# Fitting an antibody to a restriction endonuclease

A surface that mixes oily and charged side chains poses a chemical problem: a binder must cover the hydrophobic patches without stranding the charges beside them. The site here, on a restriction endonuclease from Halobacteriales, is such a surface, formed by helices and neighbouring loops.

Target sequence: MDVVGHADEHFVAVELEWRRADPVNNTAKLLYYVDEGELDDYDRISVFQVFTGYYDLASGGISSKREIAEFVGDVAADSFSQVSFSPVTFGLEPPKRGGEWPEEWEAVAEETVEKIVRRV

The binder is an antibody Fv, its heavy and light chains each numbered sequentially.

Starting design: VH: EVQLVESGGGLVQPGGSLRLSCAASGFNVRYIPMHWVRQAPGKGLEWVASILPLINFSYYADSVKGRFTISADTSKNTAYLQMNSLRAEDTAVYYCARSGDVFDEELFRAIVYWGQGTLVTVSS VL: DIQMTQSPSSLSASVGDRVTITCRASQDIDDDLAWYQQKPGKAPKLLIYSASTLQSGVPSRFSGSRSGTDFTLTISSLQPEDFATYYCQQQLDFPSPITFGQGTKVEIK

The predicted pose of the binder on its target:
């Protein structure tokens, strides 16, 4: 989990799904911790999966890798009733290894945080 | 150390059934993708089925859908392949295999450890 | 479903030769490609994952690279123990079917 927070009995995690991130693996790691009782103090666990423009298709829509990650999250939520997964789009593509972020990245990050906060 | 030991192979008539077992040690099968991959004599590798026990998710090659069932018993740390309605073309060495550790992001999606295989022969 | 087209189907080379095997994916799979070595009567062995990352314990003469949907396994200086069949494989992408290339048999001349 890349960023975490909590209030009362609500645990909130933000998973950043950059270029070559493995969203299925991130989901499995979270559920490992839930299954081991690490989050037993919480009655709600909300996971926001932040997908970058890397997962956008030039034709419009989302890549199969993002679709599969969302599917696995849905299956996991059916098995773990206290857990929810919500996809969120980060409106920039990350730079390739060794590159620099586009100049507008801070504004996009603030917009992304606002999307998450509205849904908490 | 990670070990995968297949058993249950043998000679079976067409239309018959066979259950393969894969006893695992050195890791907990609940958290790791498990696979069956087969290889017909003199042929290449063919994926058969996979399961992620943690979320009770499994999927199959088209050639075996409806006939084969992959499962795991986490209390016995064992994966299974139930094979029904066997055909001559199912004759192969069947390998049990596992992915990398859930905490190793790149290896999690790779098939890293393989058993030695068990021979299934479907013949009259 | 994604098809993995591997070439050549076989090759003969001498000890010390540079050997190159290619694998083409029918669509973009990022770096989600693995290479396996299989010797007669043995289970496959992982050589390379994520297109170019060498598995622990694998000799440094093995390397992998990617150009778009074309992937290459290179053995920089062929050794007698490298006589084997090599397979590429699209790495796990649940719930998509897993596919292997048809294999490349490397024979010592």
């Amino acid at each position: 989990m890349d960023v975490v927070g909590h209030a009362d009995e609500h645990f909130v995690a933000v998973e950043l799904e950059w270029r070559r991130a493995d969203p299925v693996n991130n989901t499995a790691k979270l559920l490992y911790y839930v299954d081991e009782g690490e989050l037993d103090d919480y009655d709600r666990i909300s996971v926001f999966q932040v997908f970058t423009g890397y997962y956008d298709l030039a034709s419009g829509g989302i890549s199969s890798k993002r679709e599969i990650a969302e599917f696995v999250g849905d299956v996991a939520a059916d098995s773990f009733s206290q857990v929810s997964f919500s996809p969120v789009t980060f409106g920039l593509e990350p730079p390739k290894r060794g590159g620099e972020w586009p100049e507008e990245w801070e504004a996009v990050a603030e917009e992304t945080v606002e999307k998450i906060v509205r849904r908490v | 150390e990670v070990q995968l030991v297949e058993s249950g192979g043998g000679l079976v008539q067409p239309g018959g059934s066979l259950r393969l077992s894969c006893a695992a040690s050195g890791f907990n099968v609940r958290y790791i993708p498990m696979h069956w991959v087969r290889q017909a004599p003199g042929k290449g590798l063919e994926w058969v089925a996979s399961i992620l026990p943690l979320i009770n998710f499994s999927y199959y090659a088209d050639s075996v859908k409806g006939r084969f069932t992959i499962s795991a018993d986490t209390s016995k740390n064992t994966a299974y392949l139930q094979m029904n309605s066997l055909r001559a073309e199912d004759t192969a060495v069947y390998y049990c295999a596992r992915s990398g550790d859930v905490f190793d992001e790149e290896l999690f999606r790779a098939i890293v450890y393989w058993g030695q295989g068990t021979l299934v022969t479907v013949s009259s | 479903d994604i098809q993995m087209t591997q070439s050549p189907s076989s090759l003969s080379a001498s000890v010390g030769d540079r050997v190159t095997i290619t694998c083409r994916a029918s669509q973009d799979i990022d770096d989600d490609l693995a290479w396996y070595q299989q010797k007669p009567g043995k289970a496959p062995k992982l050589l390379i994952y994520s297109a170019s990352t060498l598995q622990s314990g694998v000799p440094s003469r093995f390397s992998g690279s990617r150009s778009g949907t074309d992937f290459t396994l290179t053995i920089s200086s062929l050794q007698p123990e490298d006589f084997a069949t090599y397979y590429c494989q699209q790495q796990l992408d649940f719930p998509s079917p897993i596919t292997f290339g048809q294999g490349t048999k490397v024979e010592i001349k």

This is our first lead, and each design is built on and compared with the current lead. Every structure, gain, loss and neutral effect below is a computational estimate, not a measurement.

## Heavy E105→D

Can heavy E105→D be regarded as beneficial for engaging the target?

Result: No, it is predicted to be inconsequential.

In CDR-H3, the shorter acid keeps the salt bridge to target K29 and adds a hydrogen bond to N25. Either carboxylate seems able to serve the lysine. The lead keeps E105.

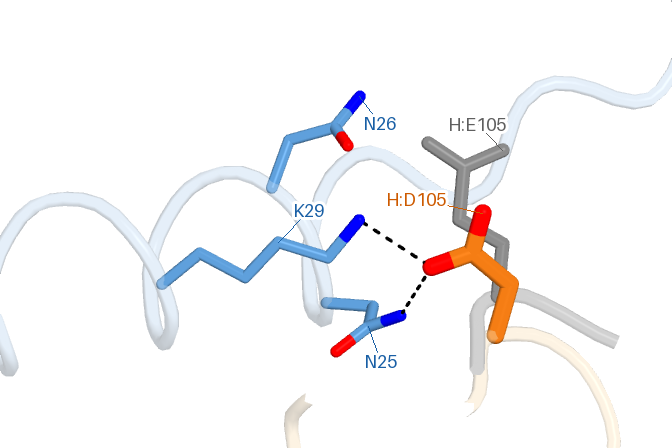
Heavy E105→D beside target N25, N26 and K29, with the old side chain gray, the new one orange and target residues blue. Each close-up shows one of several predicted models, with close polar atoms joined by dashes; the description keeps to bonds found in a majority of the models.

## Heavy L54→W

Does heavy L54→W weaken binding?

Result: No, predicted binding looks unaffected.

This CDR-H2 leucine rests against target A28, L31 and F80. Tryptophan keeps A28 but trades the other two for V24, apparently swapping one hydrophobic patch for another. The lead is unchanged.

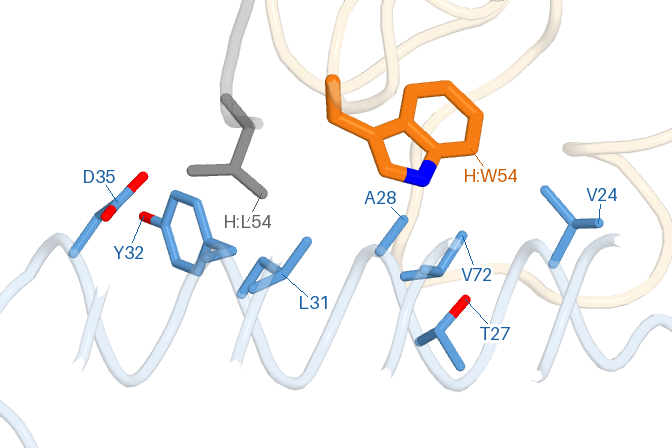
Heavy L54→W among target V24, A28, L31 and Y32.

## Heavy F108→E

Is there any binding penalty from heavy F108→E?

Result: Yes, a predicted penalty.

F108, in CDR-H3, lies against target V24 and N25. The glutamate variant cannot be placed reliably, so its contacts are unknown. A charge is plausibly a poor replacement for a ring covering valine, and F108 stays.

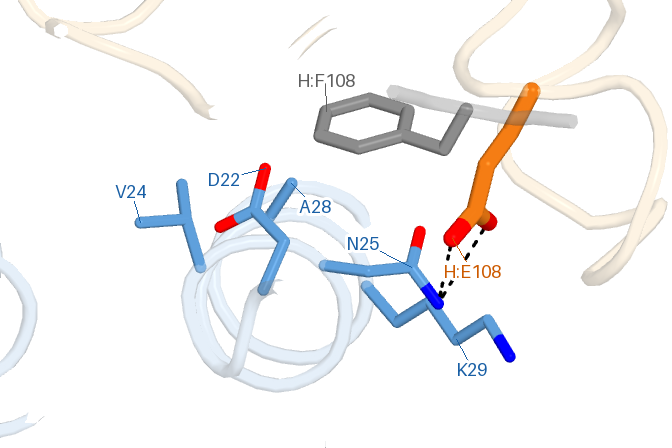
Heavy F108→E near target D22, V24 and N25.

## Heavy L54→I

What does heavy L54→I do to affinity for the target?

Result: It raises the predicted affinity.

Isoleucine retains target L31 and F80 while letting go of A28. Since bulky tryptophan brought no gain, shape may matter more than size here. A like-charge approach between heavy R109 and target R20 also disappears, though it did so with E105→D too, without benefit. This design becomes the current lead.

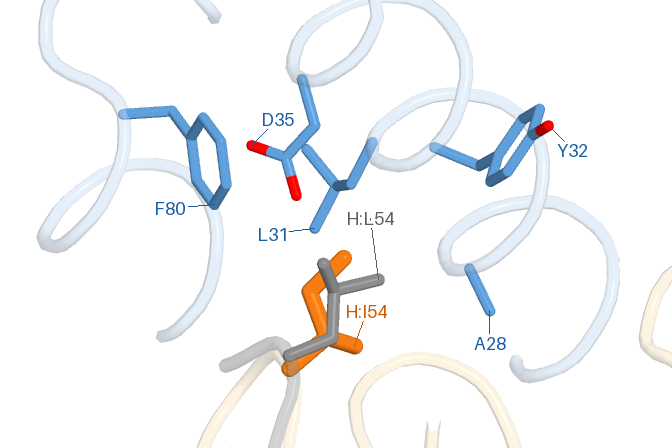
Heavy L54→I with target A28, L31 and F80.

## Light D93→A

Should we expect light D93→A to boost binding?

Result: No, expect no change.

This CDR-L3 aspartate only grazes target K65, whereas alanine settles against it. Light L92 also meets K65, and both heavy F108 and the backbone of light F94 reach target D22. These additions bring no clear advantage, so D93 stays.

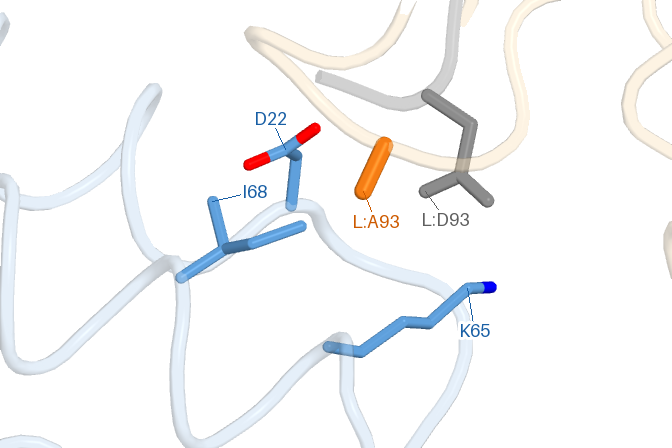
Light D93→A near target D22, K65 and I68.

## Heavy F103→D

How does heavy F103→D affect recognition of the target?

Result: Recognition is predicted to suffer.

The CDR-H3 phenylalanine nestles against target K29, Y32 and Y33. Aspartate leaves Y32 and only skims the others, forming no salt bridge despite the nearby lysine. This patch probably needs a broad nonpolar face, so the lead keeps F103.

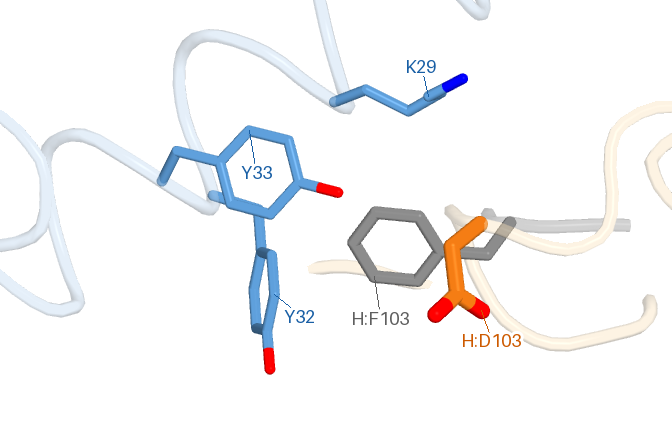
Heavy F103→D facing target K29, Y32 and Y33.

## Heavy V102→L + light P95→G

Can heavy V102→L + light P95→G be considered beneficial?

Result: Yes, the pair is predicted to help binding.

In CDR-H3, leucine preserves valine's backbone hydrogen bond to target N25 and its packing with A28 and K29, and extends to Y32. In CDR-L3, glycine gives up most of proline's contact with target I68, while light L92 and D93 gain hydrogen bonds to K65 and S64 respectively.

Longer reach and a more flexible loop could both contribute, but neither mutation is tested alone. Both enter the current lead.

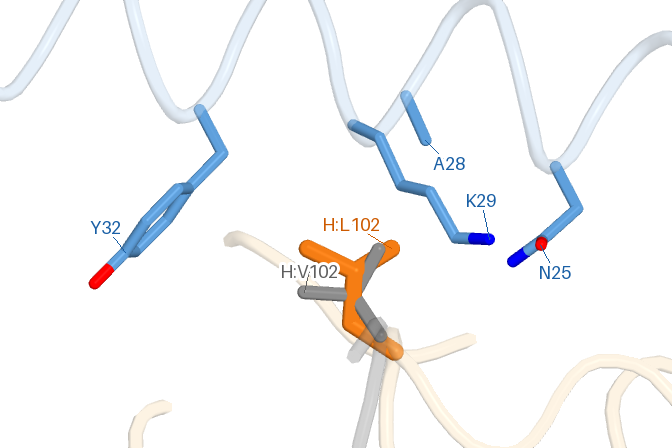
Heavy V102→L against target N25, A28, K29 and Y32.

## Light D93→A with G95 present

Does light D93→A weaken binding in this setting?

Result: No, it strengthens predicted binding.

Here D93 is well connected, with a salt bridge to target K65, hydrogen bonds to S64 and the K65 backbone, and packing against K65 and I68. Alanine keeps only the K65 packing. Elsewhere, heavy I55 meets target V75, and heavy R109 no longer crowds the positive charge of K65.

The contacts do not readily explain the gain. Still, this mutation was neutral earlier, so its value evidently depends on the surrounding sequence. A93 joins the current lead.

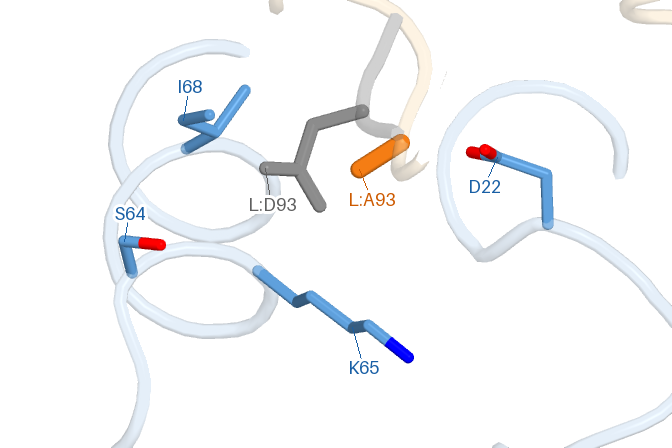
Light D93→A beside target S64, K65 and I68.

## Heavy E105→D + light L92→Y

Any binding penalty from heavy E105→D + light L92→Y?

Result: None is predicted, and no bonus either.

E105 now pairs with both target R20 and K29, and aspartate keeps only the K29 bridge. In CDR-L3, tyrosine leans on target K65 as leucine did, while heavy R109 moves near that lysine again. Neither mutation is kept.

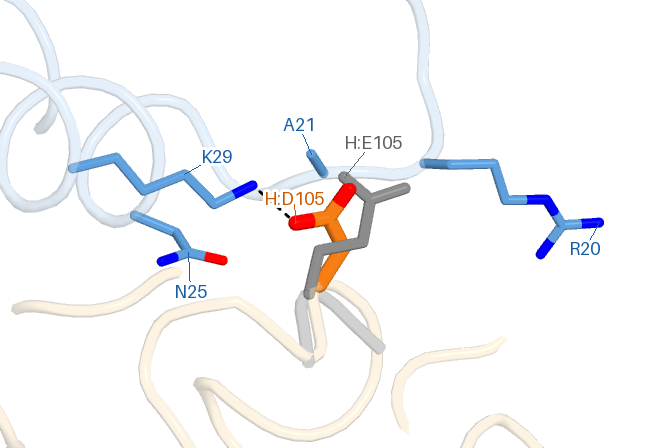
Heavy E105→D with target R20, A21, N25 and K29.

## Light F94→Y

What does light F94→Y do to affinity?

Result: Nothing meaningful; predicted affinity holds steady.

Both CDR-L3 rings cover target V24, and the hydrogen bond to D22 comes from the backbone, so it survives the swap. The added hydroxyl finds no evident partner. F94 remains.

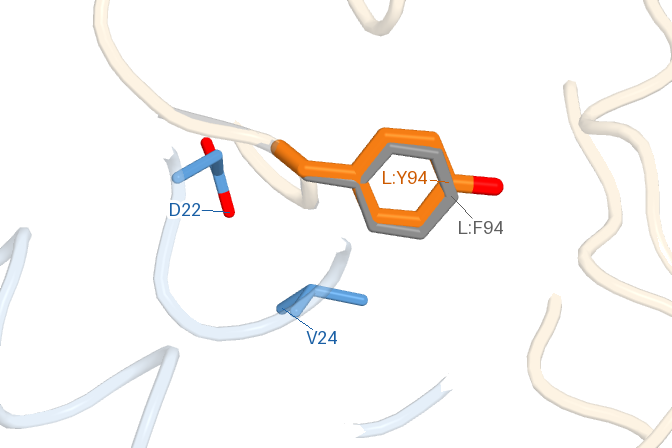
Light F94→Y beside target D22 and V24.

## Light L92→Y

Should we expect light L92→Y alone to boost binding?

Result: No, binding should stay about the same.

Tyrosine keeps the packing with target K65 and adds a backbone hydrogen bond to it, but heavy R109 again approaches that positive charge. The effects may offset each other. The lead keeps L92.

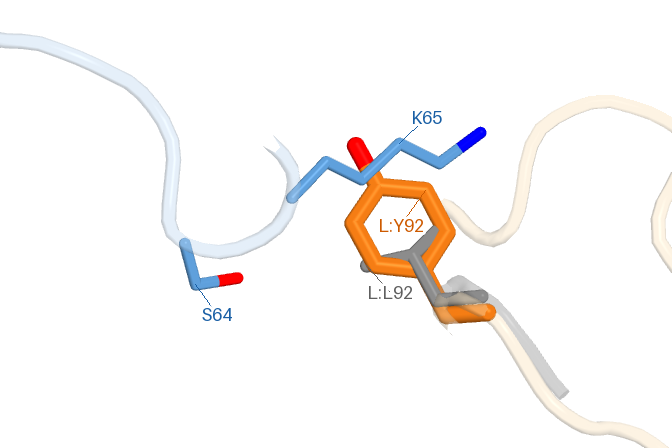
Light L92→Y next to target S64 and K65.

## Heavy F108→L + light L92→F

What happens to recognition with heavy F108→L + light L92→F?

Result: Modelled recognition suffers.

Both positions keep their target partners: D22, V24 and N25 for heavy 108, and K65 for light 92. Heavy R109 nears K65, as it did in the neutral L92→Y designs. Losing the broad F108 ring is a plausible cause, but the mutations are not separated, and both are dropped.

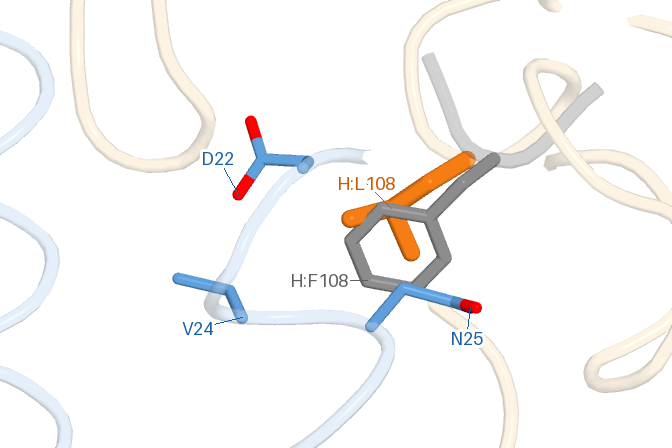
Heavy F108→L against target D22, V24 and N25.

## Heavy R30→Y

Can heavy R30→Y be regarded as beneficial?

Result: No, it is predicted to be detrimental.

The CDR-H1 arginine forms a salt bridge with target D35. Tyrosine merely brushes D35 and F80, and heavy I55 loses contact with target V75. The missing charge pair is the likeliest explanation, and R30 stays.

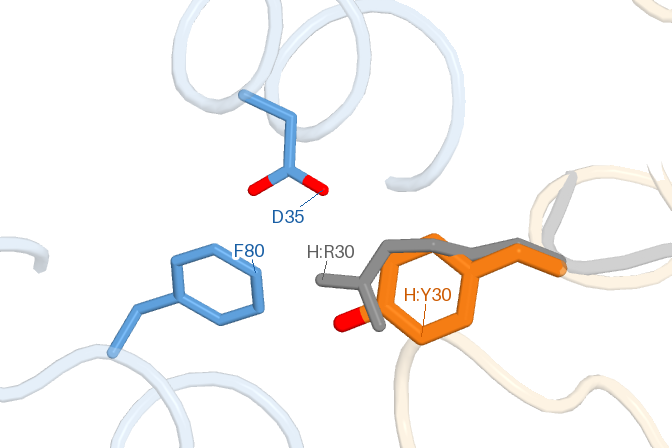
Heavy R30→Y near target D35 and F80.

## Heavy E105→D on the current lead

Does heavy E105→D alone weaken binding now?

Result: No, computed binding is essentially unchanged.

Aspartate keeps its contacts with target A21 and K29, and trades the R20 salt bridge for a hydrogen bond to N25. The K29 pairing, common to every version, may be what counts. E105 is retained.

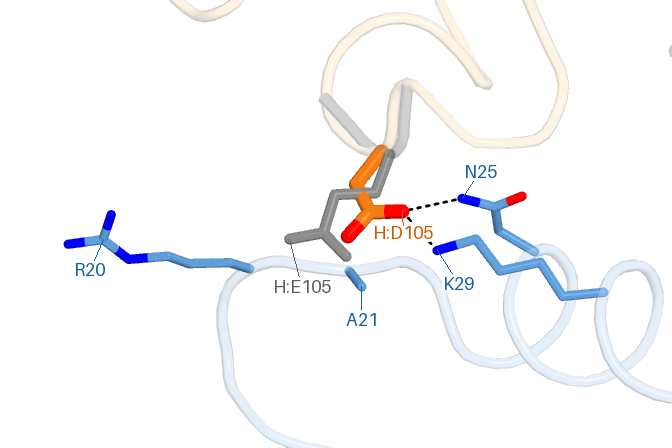
Heavy E105→D among target R20, A21, N25 and K29.

## The best design

The best design carries heavy L54→I + heavy V102→L + light P95→G + light D93→A. It is predicted to bind far better than the start, with moderate confidence in the modelled interface.

Final sequence: VH: EVQLVESGGGLVQPGGSLRLSCAASGFNVRYIPMHWVRQAPGKGLEWVASILPIINFSYYADSVKGRFTISADTSKNTAYLQMNSLRAEDTAVYYCARSGDLFDEELFRAIVYWGQGTLVTVSS VL: DIQMTQSPSSLSASVGDRVTITCRASQDIDDDLAWYQQKPGKAPKLLIYSASTLQSGVPSRFSGSRSGTDFTLTISSLQPEDFATYYCQQQLAFGSPITFGQGTKVEIK

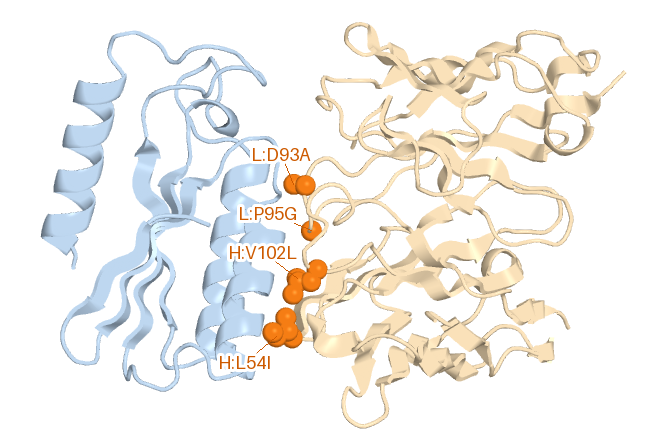
The whole final complex, with the target pale blue, the binder pale orange and side chains that differ from the start as orange spheres.

## What this target wants

The predictions favor hydrophobic cover across the helices. Heavy F103 supplies a ring for target K29, Y32 and Y33, and heavy F108 another for V24 and N25. Heavy I54 fits L31 and F80, while heavy L102 reaches from A28 to Y32. Heavy Y31, I55 and F57, never varied, extend the cover over Y32 and the stretch from F71 to A76.

Around this core, they favor complementary charges: heavy R30 for target D35, either acid at heavy 105 for K29, and the unvaried heavy R109 for D22. On the light chain, position 94 accepts phenylalanine or tyrosine, and a small A93 helps in the design carrying light G95 and heavy L102.

The models argue against acids at heavy 103 or 108, tyrosine at heavy 30, and heavy L108 combined with light F92. Extra bulk at heavy 54 or light 92 brings no predicted gain.